# Side-chain edits in a minibinder designed against an ABC transporter ATPase

The target was the ATPase component, or possibly one domain of it, of an ABC-type cobalamin/Fe3+-siderophore transport system from Methanomassiliicoccales.

Target sequence: MVHLDVNGVIFSYGSKKVLDDVSFSITNGEIVGILGQNGSGKTTLLNCINSEYRPKHGTVVIRDFSPEALEHSESQSSSADVQNLSNSERSRIIATVEQSSFMSFPFSVMETVRMGRYSHTGMFDDDEEEIEKIYEVMKSTGILKFADRSVNELSGGEWRRVMIAQALAQEPEILLLDEPTLHLDINHQFELMDLLRSIVSERNILIVIVTHDLPLAARYCDKIIIMKEGKIVDAGPAEDTITTANIENIFHMRAKIGYDKDIKGIGVFLIEKIDCDE

Starting minibinder, 91 residues: DRERRRREREAYRFFGMLQEVYRRYEKGRIGSEEVREELREVIEFLREYGADPEDLEELEEAYEVFFETGDIEDLERVIYAMYELMAKLMR

Co-folded model of the target and the binder:
């Protein structure tokens, strides 16, 4: 059972503090949503988790991960501060799907997914086993039928599935997604979130999503972490965290919230802006 | 054809590595010195596996432009050229 522990994380861009004593713990087998308005520190936190940003204070520790991810392990410990992992070690534990960053070289879908294996190249690998892993990932993400197509021919939704497949090819225990539904048609947003649910169920990994979409998060996330001005202001099961009070006080929106049997979850109806500036 | 399979695996390692280098440079996480070292490794791979000397000369010219400007668009040009040359070698 993999644990992600964020302990007292403080991060600044120069003199501007962006994360201010952030702490929480989460475990595999869940979709965890990090919510907040722009400028709340969501993406900065995600970058501290994947070790791209070194916090000024505090730590991000992953516990009980597979020790096979470590390159020079005499250690029998399966716990590490993410800042102490090499790029190769980290990429075998954590995979990140970013909000946007695209180089438009006309790789095939198959070639693009295969790039996710880069941290595993040269480790005791059977070529047939590697190809089977790639095909399994492509099948489970619904992109195998596009294998020979250029990524430049894909819709935004199809491209997003390819990026998720590339990340899954790393065989991570933790998958981080930065605004994964942004700029997708609403039906493709739901299809993507359904895919993430199936990935968690099939692979028992931890999925962490940074998003600002309250209705989607309420519906699809098991746990919610709400950020405001670099701090966690509430965290817990989605049903306890997505509340009228939190939406009003943190997002400045009047909303109705209720359990809906058809969606088997919390529905959020955003009604109107509230002017809370004081 | 063991040598061909090894070359192919190395090329995919470099494809993935260059994707990471671009992303980190774009975000300001690494400087041009670190990028230079990573790109040099790819150039040596291309030379070792027989890329056309004229293509390598053009690649090195693009590399020097990026080295002098630090412009993300110049880095894109270098990485594109590297992708093209590596794809040729895999055929």
């Amino acid at each position: 059972m993999v644990h992600l522990d964020v302990n007292g994380v403080i991060f600044s861009y120069g003199s501007k503090k962006v994360l201010d004593d952030v702490s929480f713990s989460i475990t595999n087998g869940e979709i965890v949503g990090i919510l907040g308005q722009n400028g709340s520190g969501k993406t900065t936190l995600l970058n501290c988790i994947n070790s791209e940003y070194r916090p000024k204070h505090g730590t991000v520790v992953i516990r009980d991960f597979s020790p096979e991810a470590l390159e020079h392990s005499e250690s029998q410990s399966s716990s590490a501060d993410v800042q102490n992992l090499s790029n190769s070690e980290r990429s075998r534990i954590i995979a990140t799907v970013e909000q946007s960053s695209f180089m438009s070289f006309p790789f095939s879908v198959m070639e693009t997914v295969r790039m996710g294996r880069y941290s595993h190249t040269g480790m005791f690998d059977d070529d047939e086993e590697e190809i089977e892993k790639i095909y399994e990932v492509m099948k489970s993400t619904g992109i195998l039928k596009f294998a020979d197509r250029s990524v430049n021919e894909l819709s935004g939704g199809e491209w997003r599935r390819v990026m998720i497949a590339q990340a899954l090819a790393q065989e991570p225990e933790i998958l981080l997604l930065d605004e994964p539904t942004l700029h997708l048609d609403i039906n493709h947003q739901f299809e993507l979130m359904d895919l993430l649910r199936s990935i968690v169920s099939e692979r028992n990994i931890l999925i962490v999503i940074v998003t600002h979409d309250l209705p989607l998060a309420a519906r699809y996330c098991d746990k919610i972490i709400i950020m405001k001005e670099g701090k966690i202001v509430d965290a817990g099961p989605a049903e306890d965290t997505i509340t009228t009070a939190n939406i009003e006080n943190i997002f400045h929106m009047r909303a109705k919230i209720g359990y809906d049997k058809d969606i088997k979850g919390i529905g959020v109806f955003l009604i109107e802006k509230i002017d809370c500036d004081e | 054809d063991r040598e061909r399979r090894r070359r192919e695996r190395e090329a995919y390692r470099f494809f993935g590595m260059l994707q990471e280098v671009y992303r980190r440079y774009e975000k300001g996480r690494i400087g041009s010195e670190e990028v230079r070292e990573e790109l040099r490794e790819v150039i040596e791979f291309l030379r070792e596996y027989g890329a056309d000397p004229e293509d390598l000369e053009e690649l090195e010219e693009a590399y020097e432009v990026f080295f002098e400007t630090g412009d993300i668009e110049d880095l894109e040009r270098v990485i594109y050229a590297m992708y093209e040359l590596m794809a040729k070698l895999m055929r």

The site combined a hydrophobic region of the target (loop residues Phe102, Met103, Phe105 and Phe107, and helical Met115) with polar and charged residues, including Glu52, Glu98, Glu111, Arg114, Asp127 and Gln166. The binder met it mainly through helices 1 and 4. Nothing was measured in the laboratory: every structure and outcome was computed. Each candidate was made from, and compared with, the current lead, initially the starting design.

## 1. Gln19Leu and Lys27Glu

In the computational screen, Gln19Leu with Lys27Glu was predicted to weaken binding greatly. In helix 1, Gln19 had hydrogen-bonded to target Gln166, and Lys27 had formed a salt bridge with target Glu98. The candidate could not be placed reliably on the target. Leucine cannot make that hydrogen bond and glutamate would repel Glu98, so either edit could have been responsible.

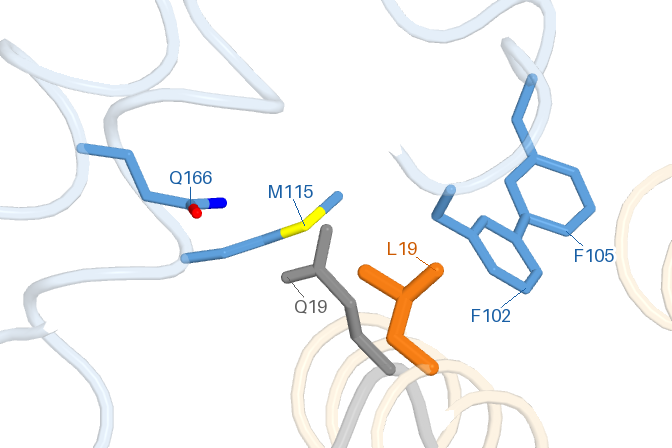
Gln19Leu near target Phe102, Phe105, Met115 and Gln166, with the old side chain gray, the new one orange and target residues blue. These views use one predicted model apiece and draw its polar contacts as dashes; the text follows the consensus of the predictions, so the two can differ.

## 2. Tyr12Trp

Tyr12Trp on the binder left predicted binding essentially flat. Like tyrosine, the larger ring lay against target Glu111 and Arg114 from helix 1. Binder Arg9 gained a salt bridge to target Asp125, while binder Glu8 lost its bridge to Arg114. The extra bulk apparently found no new partner, and tyrosine was retained.

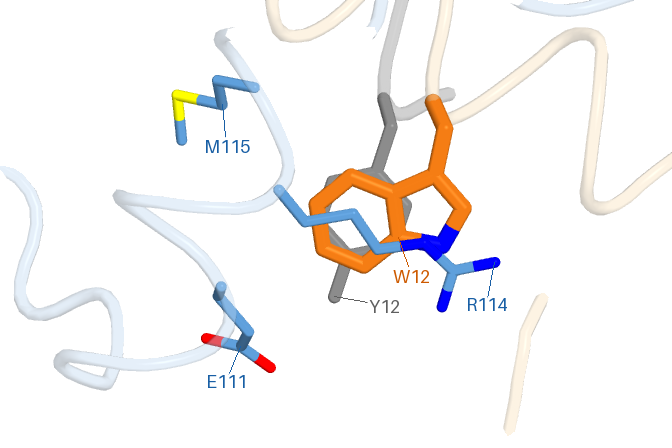
Tyr12Trp beside target Glu111, Arg114 and Met115.

## 3. Gln19Asn and Arg23Tyr

The computed verdict on Gln19Asn with Arg23Tyr was sharply reduced binding, and the binder's placement became uncertain. Asparagine kept the amide at position 19 but may have been too short to reach target Gln166. Tyrosine, one helical turn along, removed the charge that had paired Arg23 with target Glu52 and Glu98. The two effects could not be separated, and both edits were discarded.

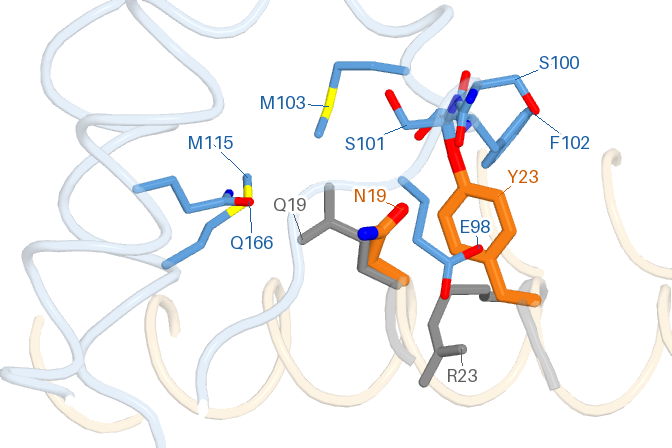
Arg23Tyr and Gln19Asn with target residues including Glu98, Phe102, Met103, Met115 and Gln166.

## 4. Glu84Met

As a result of Glu84Met, much of the predicted affinity was lost. Glu84, in helix 4, had rested against target Phe105, and methionine might have seemed a natural partner for that ring. Yet no dependable arrangement of the complex emerged. The original contact did not explain this sensitivity, and glutamate stayed.

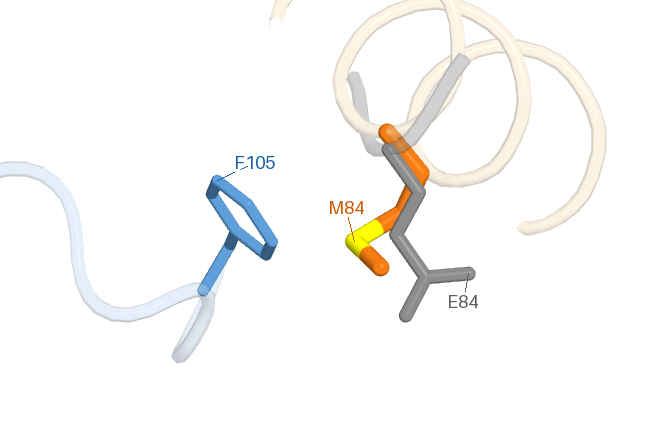
Glu84Met next to target Phe105.

## 5. Ala87Leu

The complex with the Ala87Leu variant was predicted to be tighter than that of the current lead. Alanine, in helix 4, had made no consistent contact, whereas leucine reached target Phe105, probably burying more of that aromatic ring. In helix 1, Arg5 and Glu8 also settled closer against their respective target partners, Asp127 and Arg114. This candidate became the current lead.

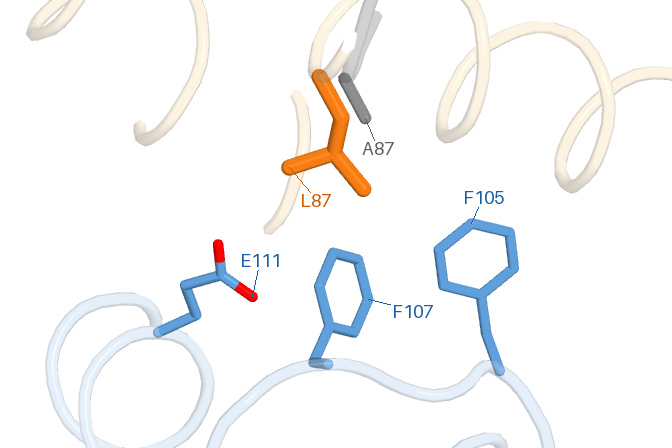
Ala87Leu near target Phe105, Phe107 and Glu111.

## 6. Tyr22Phe

The screen predicted little change in binding for Tyr22Phe. Without its hydroxyl, this helix 1 ring shifted from target Phe102 to Met103, which binder Ile79 and Tyr80 also gained as a contact. One hydrophobic arrangement seemed to substitute for another, and the edit was not kept.

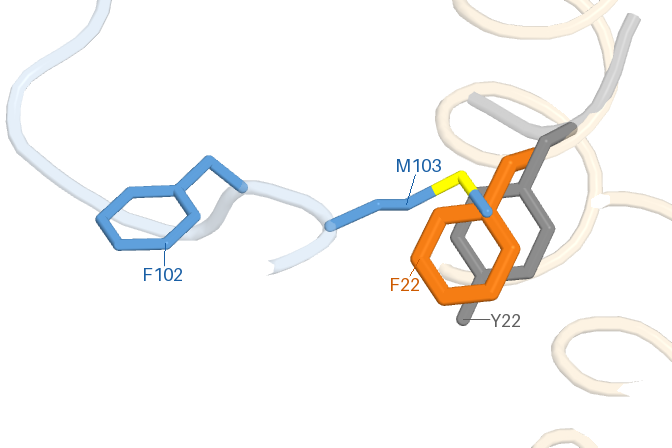
Tyr22Phe beside target Phe102 and Met103.

## 7. Glu76Ile

With Glu76Ile on the binder, modelled binding stayed roughly level. Glu76, in helix 4, had only grazed target Phe102, and isoleucine found no lasting partner. Elsewhere, contact with target Thr121 passed from binder Arg13 to Arg9. Position 76 was probably too peripheral for added hydrophobicity to help, and the current lead stood.

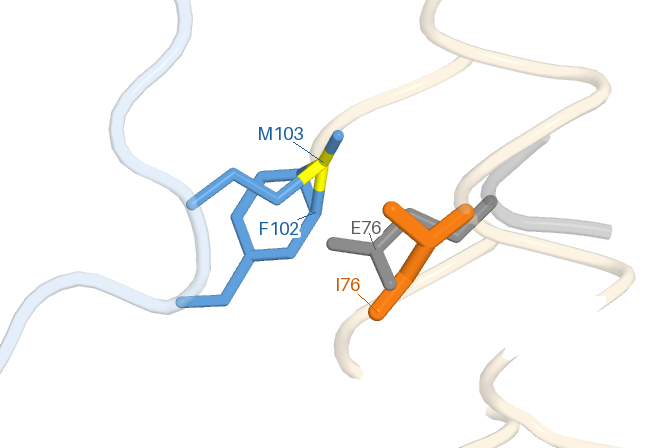
Glu76Ile near target Phe102 and Met103.

## 8. Phe15Met

For Phe15Met, the predicted verdict was greatly improved binding. Both side chains lay against target Phe107 and Met115, so the difference appeared elsewhere along helix 1. Binder Arg13 now met target Tyr118, Gln19 met Met115, and Arg24 hydrogen-bonded to target Asn87, although Glu8 lost some close contact with Arg114. The slimmer, flexible methionine plausibly let the helix seat better than a rigid ring had allowed. The edit joined Ala87Leu in the current lead.

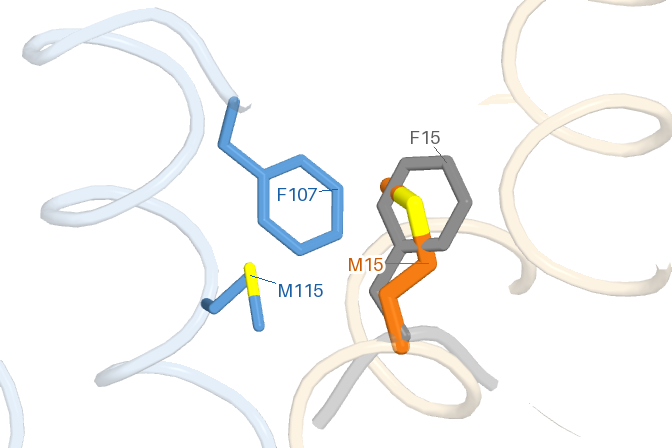
Phe15Met against target Phe107 and Met115.

## 9. Glu8Ile and Arg91Ile

Following Glu8Ile and Arg91Ile, predicted affinity was neither appreciably gained nor lost. In helix 1, the salt bridge from Glu8 to target Arg114 gave way to a glancing contact. Terminal residue 91 had no regular partner in either form. The bridge therefore appeared dispensable, and neither edit was carried forward.

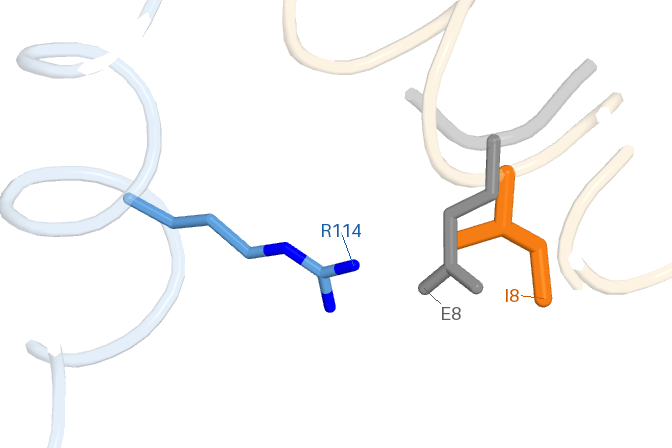
Glu8Ile beside target Arg114.

## 10. Arg13Met and Glu20Gln

The variant bearing Arg13Met and Glu20Gln was expected to bind about as tightly as the current lead. Both edits lay in helix 1. Methionine preserved the arginine's contacts with target Tyr118 and Thr121, while glutamine stayed against Tyr118 and removed a negative charge near target Glu52. Any relief of repulsion brought no net benefit, and binder Arg24 lost its hydrogen bond to target Asn87. The pair was set aside.

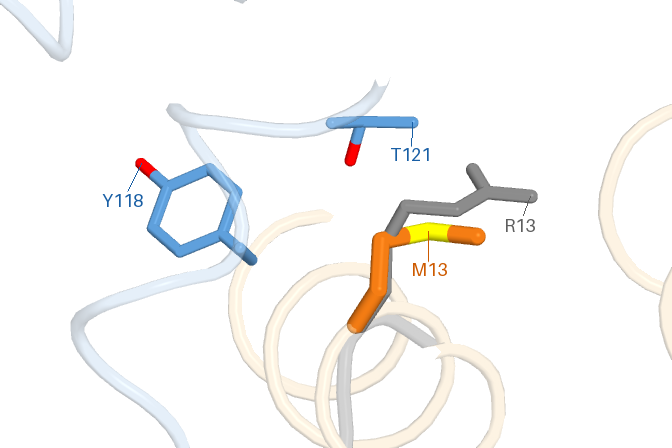
Arg13Met against target Tyr118 and Thr121.

## 11. Gln19Trp

In the screen, Gln19Trp was predicted to weaken binding severely. Glutamine had touched target Met115 and hydrogen-bonded to Gln166; tryptophan gave up both and lay against target Phe102, Met103 and Met163. Binder Arg29 gained a salt bridge to target Glu52, but Arg24, Tyr80 and Leu87 lost their respective links to target Asn87, Ser104 and Phe107. The bulky ring probably displaced the binder. This edit, which was discarded, showed that changing position 19 alone could be costly.

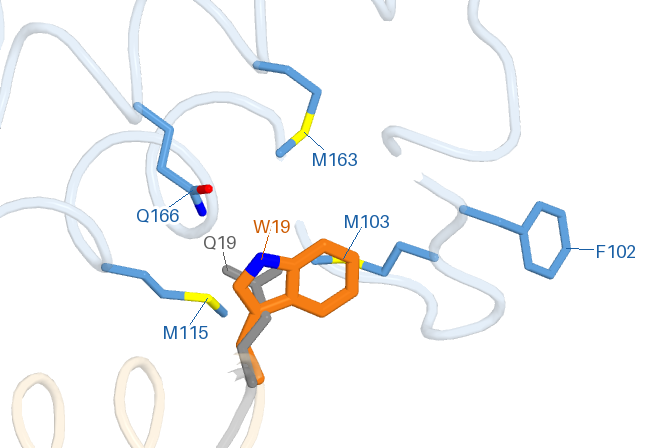
Gln19Trp among target Phe102, Met103, Met115, Met163 and Gln166.

## 12. Tyr80Asn

Tyr80Asn left the binder's computed binding nearly flat. From helix 4, tyrosine had leaned on target Phe105 and hydrogen-bonded to its backbone and to Ser104. Asparagine kept only the contact with Phe105, and binder Tyr22 parted from target Phe102. These hydrogen bonds apparently contributed little on balance, though with no gain from the edit, tyrosine remained.

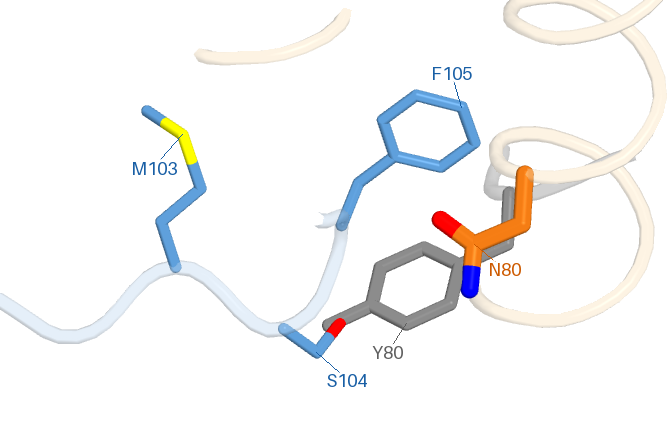
Tyr80Asn near target Met103, Ser104 and Phe105.

## 13. Arg13Lys

The modelled verdict on Arg13Lys was essentially unchanged binding. Lysine lay along target Tyr118 and Thr121, as arginine and methionine had, and the hydrogen bond from binder Arg24 to target Asn87 again disappeared. A long, flexible chain seemed sufficient here, whatever its terminal group. Arginine was retained.

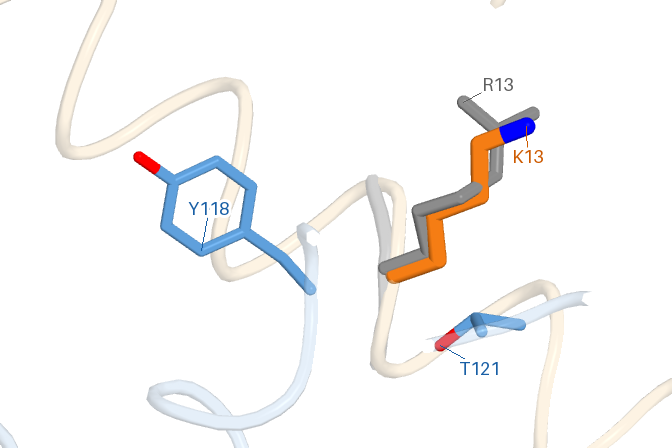
Arg13Lys against target Tyr118 and Thr121.

## 14. Glu84Tyr and Leu87Met

With Glu84Tyr and Leu87Met together, predicted affinity fell steeply. In helix 4, Glu84 had touched target Phe105, and Leu87 both Phe105 and Phe107. Tyrosine made no persistent contact, while methionine lay against target Glu111 instead. Binder Gln19 also lost target Met115, and Tyr80 its hydrogen bond to Ser104. Withdrawal from the aromatic patch was a likely cause, but neither edit could be blamed individually, and both were dropped.

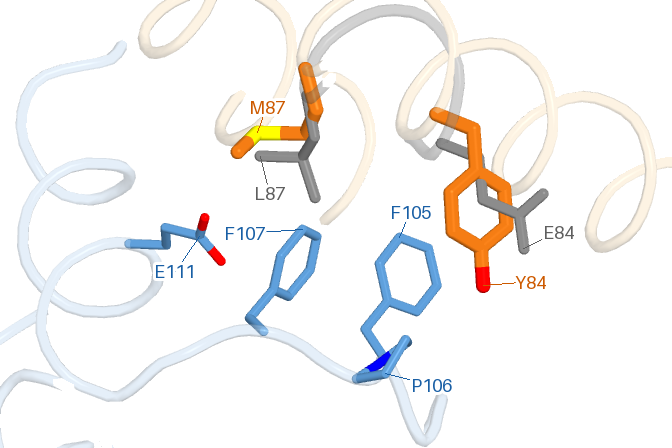
Leu87Met and Glu84Tyr near target Phe105, Pro106, Phe107 and Glu111.

## 15. Arg29Phe and Tyr83Phe

The Arg29Phe, Tyr83Phe variant was predicted to bind more tightly than the current lead. In the loop after helix 1, Phe29 kept the arginine's contacts with target Glu52 and Tyr53 and added Asn47. In helix 4, Phe83 kept target Phe105 and Phe107 and added Met103. Binder Arg24 moved against target Glu52, giving up its hydrogen bond to Asn87. Broader packing by either ring could have explained the gain, and both entered the current lead.

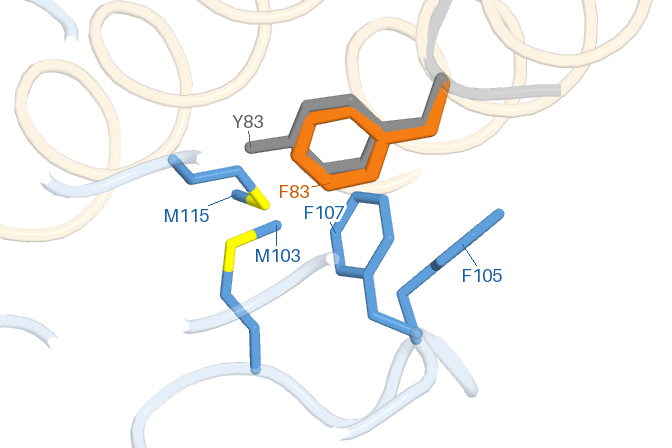
Tyr83Phe among target Met103, Phe105, Phe107 and Met115.

## 16. Glu84Asp

The screen predicted that Glu84Asp would leave binding much as it was, and the edit was not adopted. The shorter acid still rested against target Phe105. Set beside the methionine and tyrosine candidates, this suggested that an acidic or strongly polar group suited position 84, although no salt bridge to the target accounted for the preference.

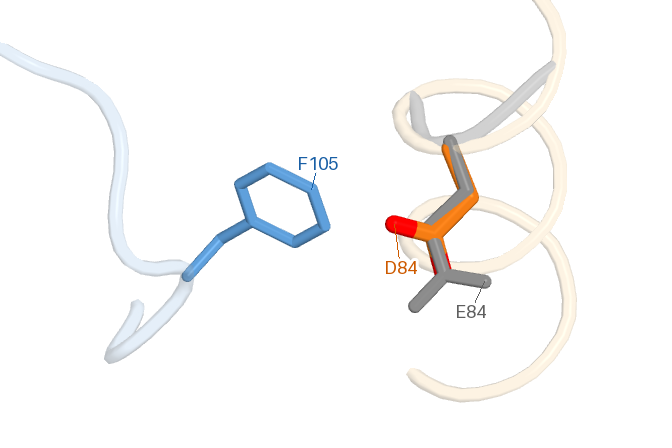
Glu84Asp next to target Phe105.

## The resulting design and the preferences of the site

The best design carried Phe15Met, Arg29Phe, Tyr83Phe and Ala87Leu. It was predicted to bind far better than the starting design, and its interface was modelled with confidence.

Final sequence: DRERRRREREAYRFMGMLQEVYRRYEKGFIGSEEVREELREVIEFLREYGADPEDLEELEEAYEVFFETGDIEDLERVIYAMFELMLKLMR

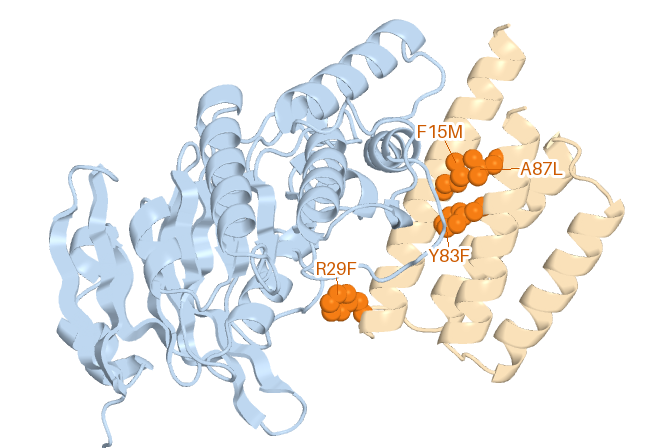
The whole final complex, with the target pale blue, the binder pale orange and side chains that differ from the start as orange spheres.

The predictions favored well-fitted hydrophobic side chains over the target's Met103, Phe105, Phe107 and Met115. On the binder, that meant flexible methionine at 15, which gave the largest gain, and leucine at 87. Phenylalanines at 83 and at 29, the latter beside target Tyr53, were favored as a pair.

They also favored keeping binder Gln19, hydrogen-bonded to target Gln166, and an acid at 84. Arg23 and Lys27, facing target Glu52 and Glu98, were best left positive, although each was altered only alongside position 19. Binder positions 8, 12, 13, 20, 22, 76, 80 and 91 tolerated the replacements tried without predicted benefit. The edits to avoid were those that replaced Gln19, put a large hydrophobic residue at 84, or drew helix 4 away from the target's Phe105 and Phe107.